Designing a minibinder against a DUF1492 protein

A leucine on one of the target's helices offers a greasy patch in a site otherwise rich in lysine and arginine. The target is the DUF1492 domain-containing protein of Helcococcus kunzii, possibly a single domain of it, and the binder is a 64-residue miniprotein. All structures and outcomes here come from comparing computer predictions, and none is measured.

Target sequence: MNWKDVAIGDLLSLNSLKVARNNLQYEIEAIETNLYNIKAIDYNKDIVDGGDQFKSEDVKLDNIVKKEKLKARLNQINTEIEMIDKGMNCLDEIEKKVLDYFYISRPYNHIKLLMDELHYEKSQVYRLKDEALSNYTAIRYGSINL

Starting binder: SKLSIMERMAQIAKEKGFDDLYQLLKQFIQWFKHDDEDDDDDEDDDREIFKALAYIFRKFIANQ

Folding the sequences together gives this model.
């Protein structure tokens, strides 16, 4: 198992994990709003005739079950993001920028941008990238010998 | 080619319902297609990313 492949994989995944987290948070909030609105309707239920009460209870139950499944997935994603951020946040700002440009945001012409912003030659940028990956791995996994 | 292999991996991920893996692979396929046309150092960078994607792909398949 190559430690570099593991570290790069973590960083490549980070944006998609954050998008999934945000989408899950939004979906959970939408379900909570629907459950709150159903609760308001139930409060007035004694004055409403002819409603399909079994369908309303099925919708409420379905929303509760869906909410719990989404919360479990959200917890898994939060844990994964937290562990990756742990490795990144202990790096200095230059190391974070290098890994961000290489594997997270990857702006157009990222190597030239790093050379210009850091005032380094190309070979120095690649050396710093390898050092940052090694430091990330040591922090995230406790060793570079995975 | 690496692009051909990545497209095959993406198709497998889609068929197996691994939507997160499928979207990740599509993102990197677009990176390979739109990377700097005049960047003569991108082969080593592409190889690094390809190896990491292959590792992620094998890990997903093995955990199923």
């Amino acid at each position: 198992m190559n430690w570099k492949d593991v570290a790069i994989g973590d960083l490549l995944s980070l944006n998609s994990l954050k998008v999934a987290r945000n989408n899950l948070q939004y979906e959970i909030e939408a379900i909570e709003t629907n459950l709150y609105n159903i609760k308001a309707i139930d409060y007035n239920k004694d004055i409403v005739d002819g409603g399909d009460q079994f369908k309303s209870e099925d919708v409420k139950l379905d929303n509760i079950v869906k909410k719990e499944k989404l919360k479990a997935r959200l917890n898994q994603i939060n844990t994964e993001i937290e562990m990756i951020d742990k490795g990144m946040n202990c790096l200095d700002e230059i190391e974070k920028k290098v890994l961000d440009y290489f594997y997270i945001s990857r702006p157009y012409n990222h190597i030239k941008l790093l050379m210009d912003e850091l005032h380094y030659e190309k070979s120095q940028v690649y050396r710093l990238k390898d050092e940052a990956l090694s430091n990330y791995t040591a922090i995230r996994y406790g060793s570079i010998n995975l | 080619s690496k692009l051909s292999i990545m497209e095959r991996m993406a198709q497998i991920a889609k068929e197996k319902g691994f939507d997160d893996l499928y979207q990740l692979l599509k993102q990197f396929i677009q990176w390979f297609k739109h990377d700097d046309e005049d960047d003569d150092d991108d082969e080593d960078d592409d190889r690094e990313i390809f190896k990491a994607l292959a590792y992620i792909f094998r890990k997903f398949i093995a955990n199923q």

That leucine is the target's L12. At the start, the binder covers it with L24 and F28 from its second helix and I49 and L53 from its third. An acidic stretch of the binder, taking in the loop between these helices, faces the target's R106 and K122. Each variant is compared with the baseline, the best design up to that point.

Would D35G/E48R/K51F hurt how the binder sticks to the target? No, the prediction shows little real effect, so the baseline stays. The binder's D35 pairs with the target's R106, E48 with K4 and K129, and K51 only grazes D5. Arginine cannot make E48's salt bridges, though it might suit the target's nearby D130. The variant's placement is too uncertain to confirm such a trade.

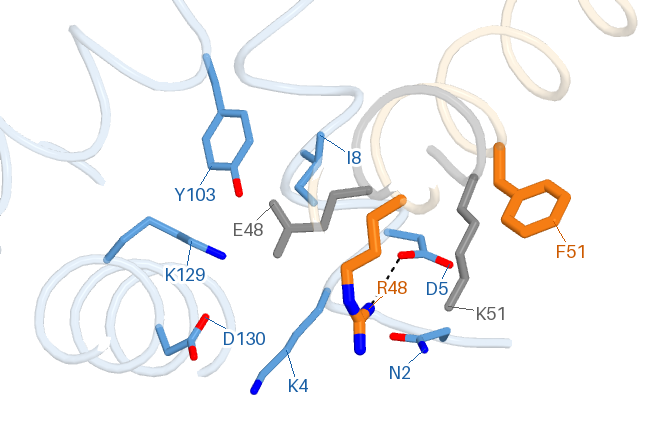
E48R and K51F near the target's K4, D5, K129 and D130, with old side chains gray, new ones orange and target residues blue. In every panel, a dashed line is a polar contact in that particular model; the text counts only contacts that most of the models share.

Where does D45W land relative to the baseline? Below it in predicted binding, and it is dropped. The binder's D45, on the third helix, lies against the target's F102, forms a salt bridge with R106 and hydrogen-bonds to H110. Tryptophan is bulky and uncharged, so a short acid probably fits better here, although the variant has no reliable modelled position.

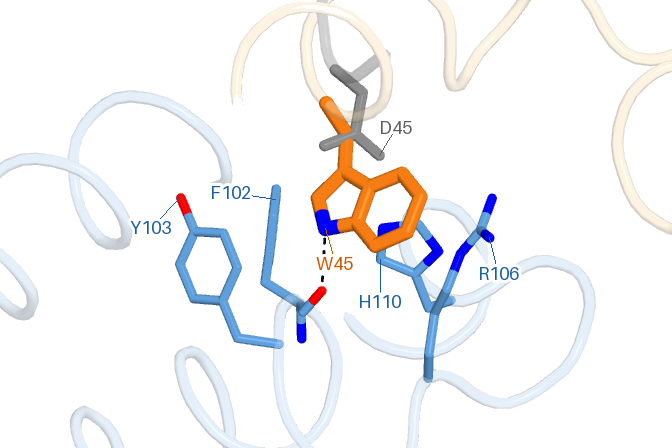
D45W with the target's F102, Y103, R106 and H110.

Does W31E/D39M/D45Y/A52K make this a weaker binder? Yes, it is predicted to be weaker and is set aside. It removes the binder's W31 ring from the target's Y103 and R106, takes the acid from position 45, and puts a long lysine where A52 meets the target's D5 and I8. D39, in the loop, only brushes the target's I111. With the new arrangement unresolved, no single change can be blamed.

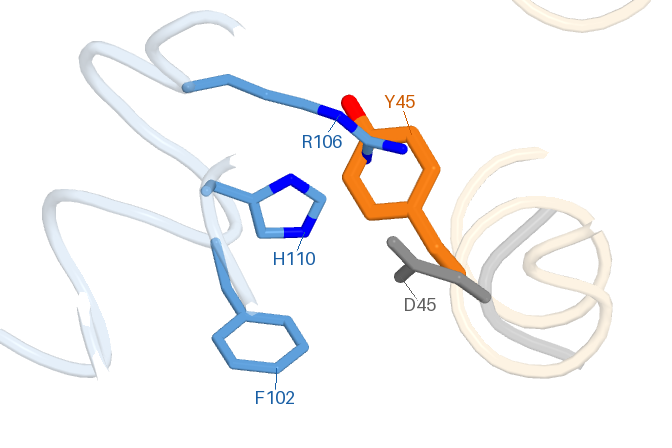
D45Y, laid onto the earlier design's pose, beside the target's F102, R106 and H110.

Does D35Q/D45E/D46N/L53K damage binding? It does; predicted binding suffers, and the baseline holds. The binder's D35 and D46 lose their charge near the target's R106, the acid at 45 grows longer, and a lysine replaces the leucine resting on the target's L12. Weaker attraction or a charge against a greasy patch could each be costly, but the model cannot place this variant with confidence.

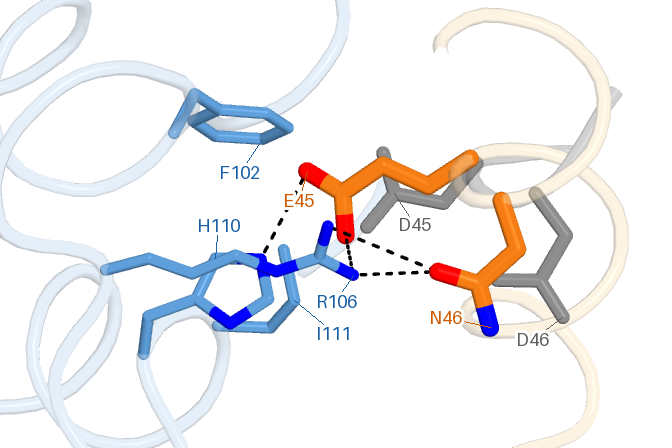
D45E and D46N near the target's F102, R106, H110 and I111.

Would D35Q/D36N/A52R hurt the binder's hold? Yes, it is predicted to, so it is not kept. The binder's D35 gives up the charge that pairs with the target's R106, while D36 has no regular partner to lose. Arginine may be too large for the spot alanine fills against the target's D5 and I8, though the pose is too doubtful to tell.

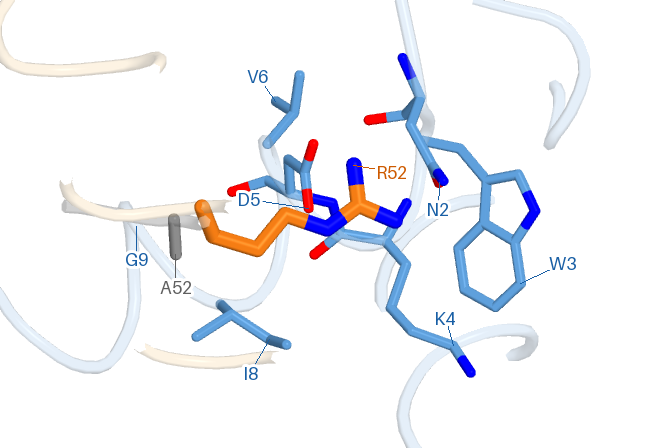
A52R, laid onto the earlier design's pose, among the target's K4, D5, I8 and G9.

Where does D42K stand against the baseline? Above it in the prediction, and it becomes the baseline. The binder's D42, on the third helix, has no lasting contact, and lysine only skims the target's Y126. Around it, the binder's E37 takes over the target's K122 from D41, D45 gains a bridge to K129, and D20 loses its bridge to R73. The benefit may be indirect, with a positive charge helping the crowded acids settle on different partners.

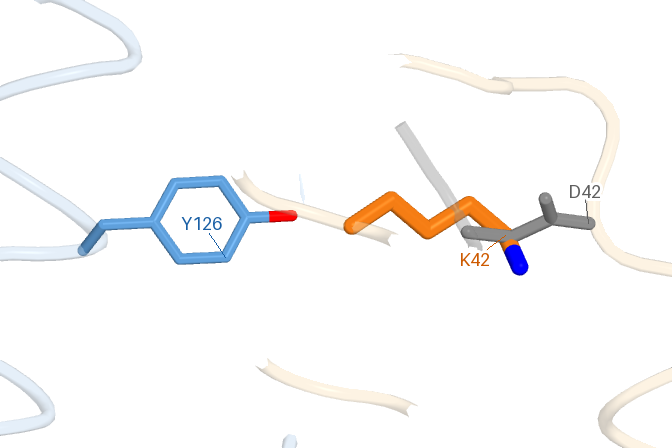
D42K beside the target's Y126.

Does W31Y/K42R/A52M weaken the binder? Yes, it is predicted to be far weaker and is discarded. The binder's W31 now spans the target's L12, Y103 and R106, and tyrosine offers a smaller ring. Methionine adds bulk where A52 meets the target's D5 and I8, while arginine keeps the charge at 42. Lost coverage or crowding is plausible, but no dependable pose emerges to separate them.

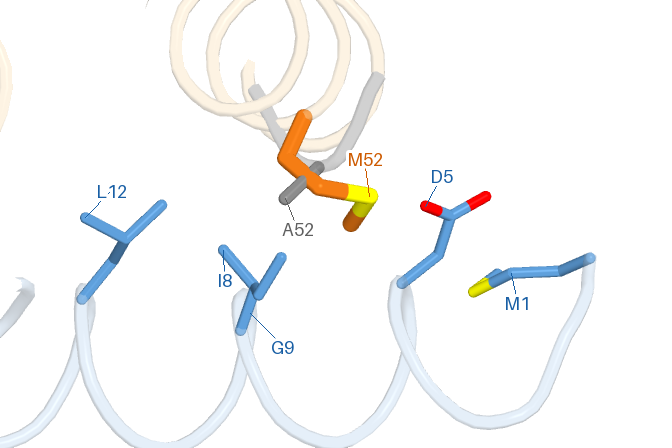
A52M with the target's D5, I8, G9 and L12.

Is I56L damaging to binding? It isn't; predicted binding is stable, and the baseline keeps isoleucine. Both side chains reach from the binder's third helix to the target's G9, where the lack of a side chain seems to leave room for either shape. The binder's W31 loses touch with the target's Y103 at no evident cost.

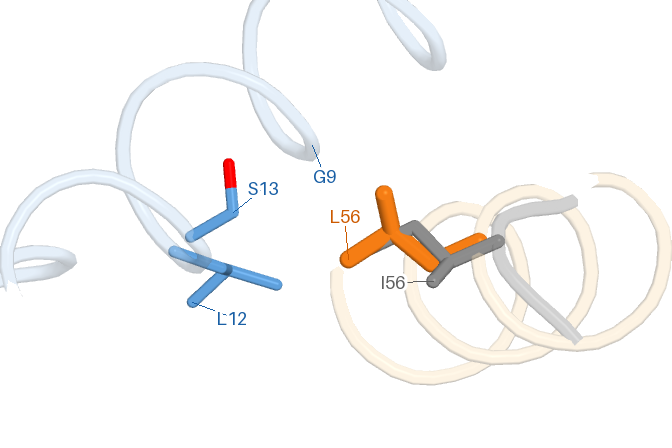
I56L near the target's G9, L12 and S13.

Would F28Q hurt how the binder sticks? No, it should actually help, according to the model, and it is carried forward. In this baseline the binder's F28 no longer holds steadily to the target, and glutamine just brushes the target's L12. The binder's E48 gains a hydrogen bond to Y103, while E37 and D46 lose bridges to K122 and R106. These contacts do not clearly explain the gain.

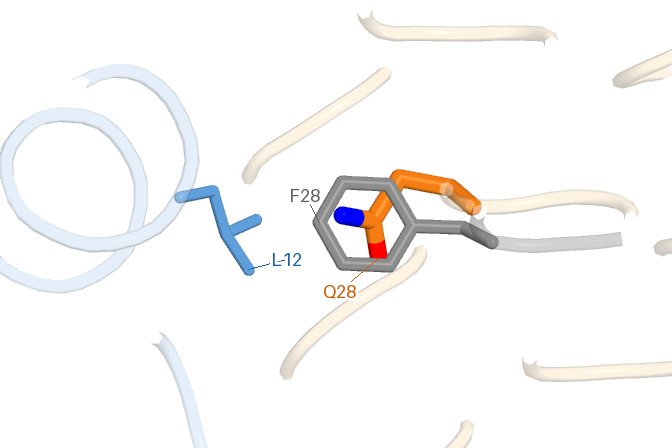
F28Q beside the target's L12.

Where does Q23S/L24I/D41V land? Above the baseline in predicted binding, so all three changes are kept. On the binder's second helix, S23 hydrogen-bonds to the target's S16 where glutamine had no regular partner, and I24 rests on S13 instead of L12. The binder's Q28 settles against L12, and Q27 bonds to N15 and the L12 backbone, though E48 loses its bond to Y103. V41 meets the target's Y126 as aspartate did, with a greasier surface. The second helix appears better seated, but the credit belongs to the set.

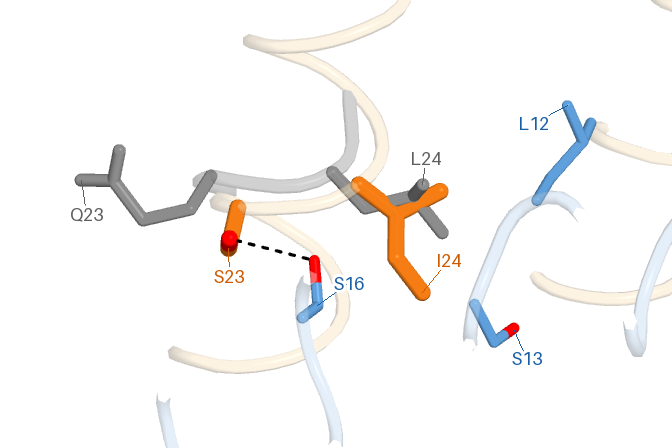
L24I and Q23S along the target's L12, S13 and S16.

Does D39E make the binder weaker? Yes, the prediction is weaker, and aspartate stays. The binder's D39 now forms a salt bridge from the loop to the target's K122, whereas glutamate finds no steady partner. D38 picks up K122, but the binder's hydrogen bonds from D36 to Y108 and from Q27 to N15 disappear. Since the charge is unchanged, side-chain length seems to matter here.

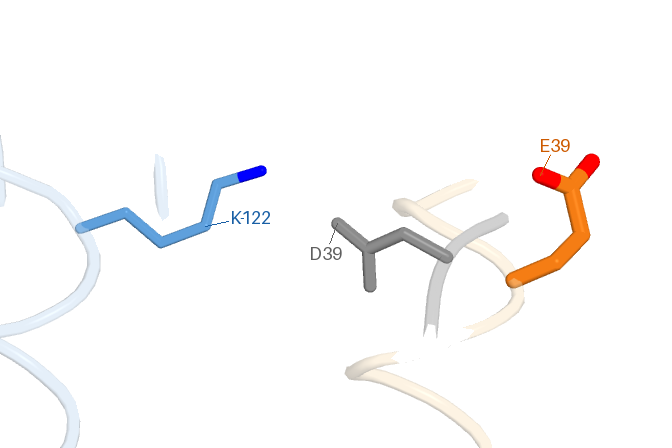
D39E near the target's K122.

Does I24A/Q27E/L53M harm binding? It does; predicted binding suffers badly, and the variant is dropped. The binder's A24 makes a backbone hydrogen bond to the target's S16 but loses isoleucine's contact with S13. E27 no longer bonds to the target's N15 or L12 backbone, and unlike glutamine, its side chain cannot donate a hydrogen bond. M53 still covers L12. The S23 bond to S16 and the loop's bridges to K122 also go, suggesting a broad loosening that no one change can be shown to cause.

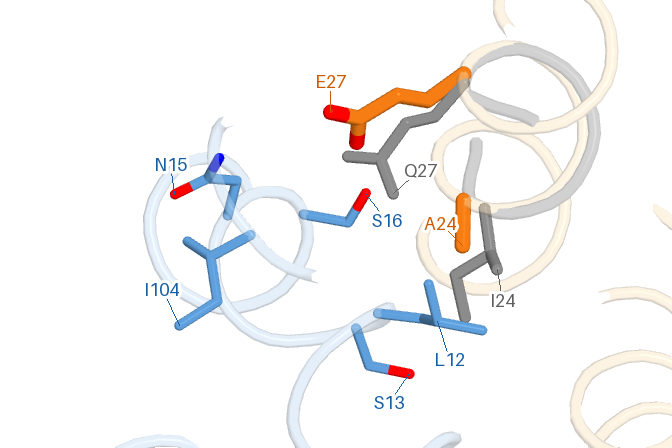
Q27E and I24A with the target's L12, S13, N15 and S16.

Would E37Q/D39L/E48A hurt the binder's grip? Yes, it is predicted to hurt a great deal, so the baseline stands. The binder's E37 and D39 both pair with the target's K122 in this baseline, and E48 pairs with K4 and K129. The neutral replacements touch the target lightly at most. A new bridge from the binder's D45 to R106, and the removal of an acid near the target's D130, apparently cannot offset the combined loss.

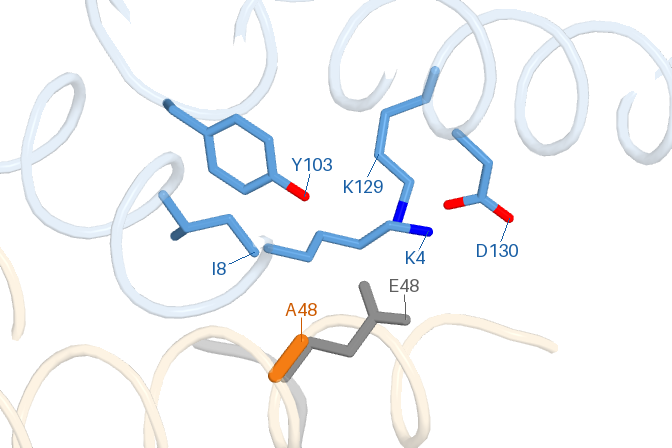
E48A among the target's K4, I8, Y103, K129 and D130.

Where does D36T fall relative to the baseline? On par in the prediction, and it is not adopted. The binder's D36 hydrogen-bonds to Y108 in a target loop, while threonine leans on Y108 and bonds to N109. The binder's K42 also ends up near the like charge of the target's R106. These differences seem to even out.

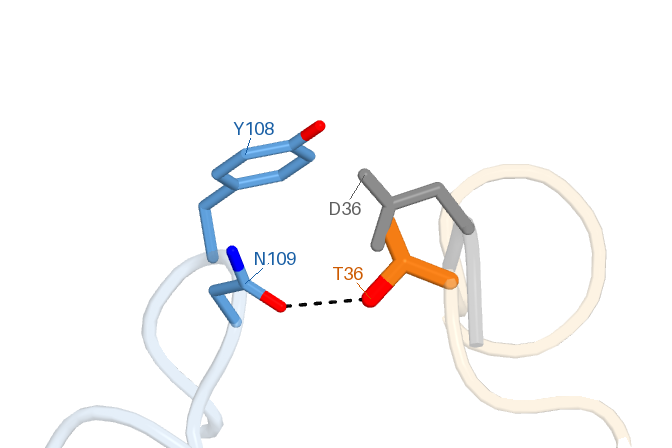
D36T beside the target's Y108 and N109.

Does D20I weaken the binder? No, it is predicted to strengthen it, giving a new baseline. The binder's D20, on the second helix, is again paired with the target's R73 in the design being changed. Isoleucine instead nestles against the target's L17 and A20, and the binder's I24 gains a backbone hydrogen bond to S16. Covering this nonpolar patch is probably worth more than a salt bridge that comes and goes.

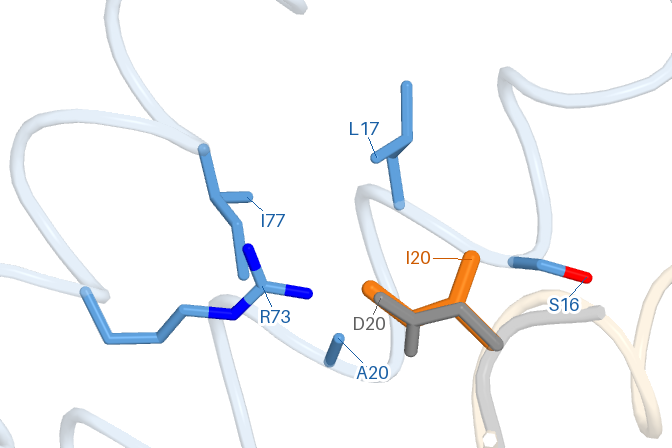
D20I with the target's S16, L17, A20, R73 and I77.

Does F18L/I49L/K51R/I56L damage binding? It doesn't; predicted binding improves, and the whole set is retained. The binder's L49 touches the target's L12 as well as Y103, and R51 adds a salt bridge to D5, which lysine merely lay against. Position 18 stays out of steady contact and 56 stays over the target's G9. The binder's K59 gains a bridge to E80, while W31 leaves I104. Fuller cover of L12 and the new bridges could each contribute.

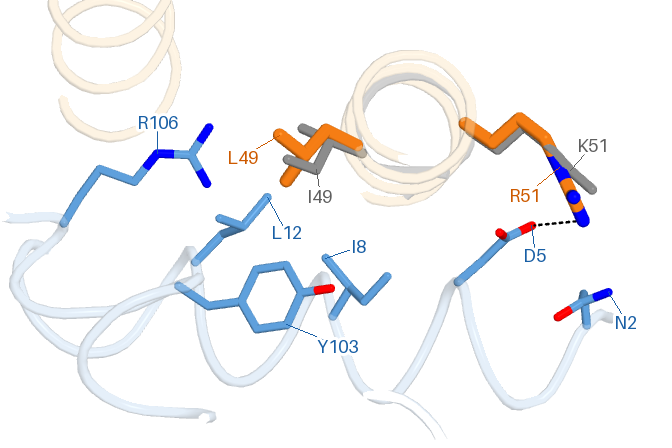
I49L and K51R near the target's D5, I8, L12 and Y103.

Would R51N hurt how the binder sticks? No, the model suggests no real effect, and arginine remains. The shorter, neutral asparagine hardly reaches the target's D5 and loses the salt bridge. That bridge therefore seems to add little, making it an unlikely sole reason for the preceding gain.

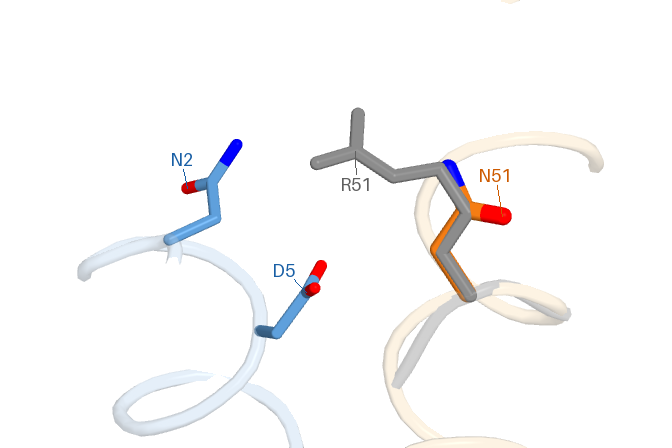
R51N beside the target's N2 and D5.

Where does L53I land against the baseline? About level in predicted binding, so leucine stays. Isoleucine draws back from the target's L12, and the binder's Q27 loses its bond to N15. The binder's L56 now reaches L12, perhaps making up the difference.

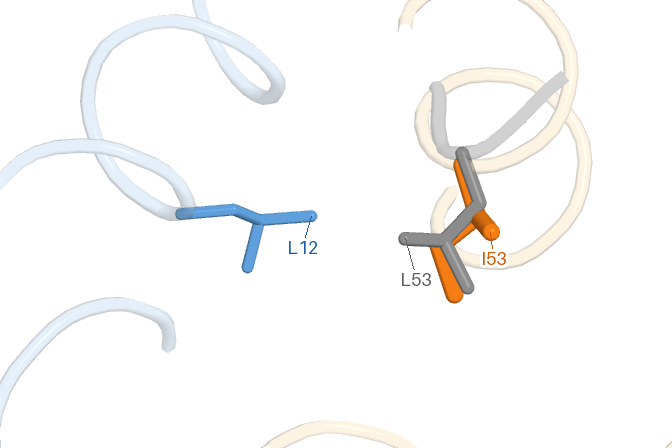
L53I next to the target's L12.

The best design overall carries F18L/D20I/Q23S/L24I/F28Q/D41V/D42K/I49L/K51R/I56L. Its predicted binding is far better than the starting binder's, and its interface is modelled with confidence.

Final binder: SKLSIMERMAQIAKEKGLDILYSILKQQIQWFKHDDEDDDVKEDDDRELFRALAYLFRKFIANQ

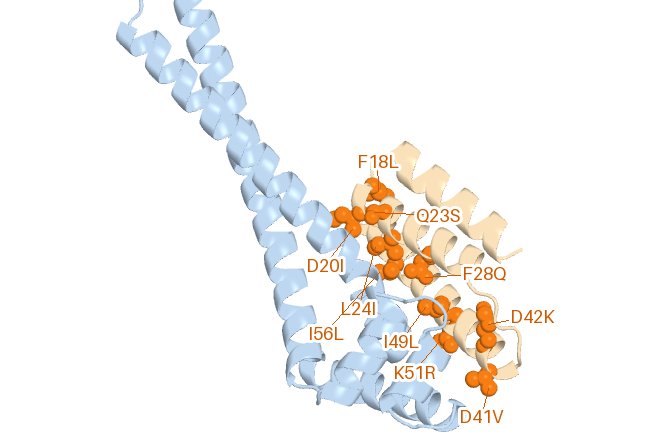
The final complex, with the target pale blue, the binder pale orange and side chains that differ from the start as orange spheres.

What does this target want from a binder? The predictions favor nonpolar cover around the target's L12 and Y103, supplied by the binder's W31, L49 and L53, with glutamine preferred to phenylalanine at 28. They favor isoleucine at 20 against the target's L17, A20 and I77. Nearby, the binder's S23, I24 and Q27 suit the target's S16, S13 and N15, though they are supported only as a group.

The predictions also favor well-placed acids on the binder: D39 and E37 for the target's K122, D45 for K129 and the surface by F102, and E48 for K4 and K129, although an early variant with arginine at 48 holds level. More acid is not always better, since lysine is preferred to aspartate at 42. Binder positions 36, 51, 53 and 56 tolerate the single replacements tried.

The predictions argue against tryptophan at binder position 45, lengthening D39, or stripping the acids at 37, 39 and 48 together. Every variant that enlarges A52 or replaces W31 is also predicted to bind worse, but always alongside other changes, so keeping them is a sensible precaution rather than a proven rule.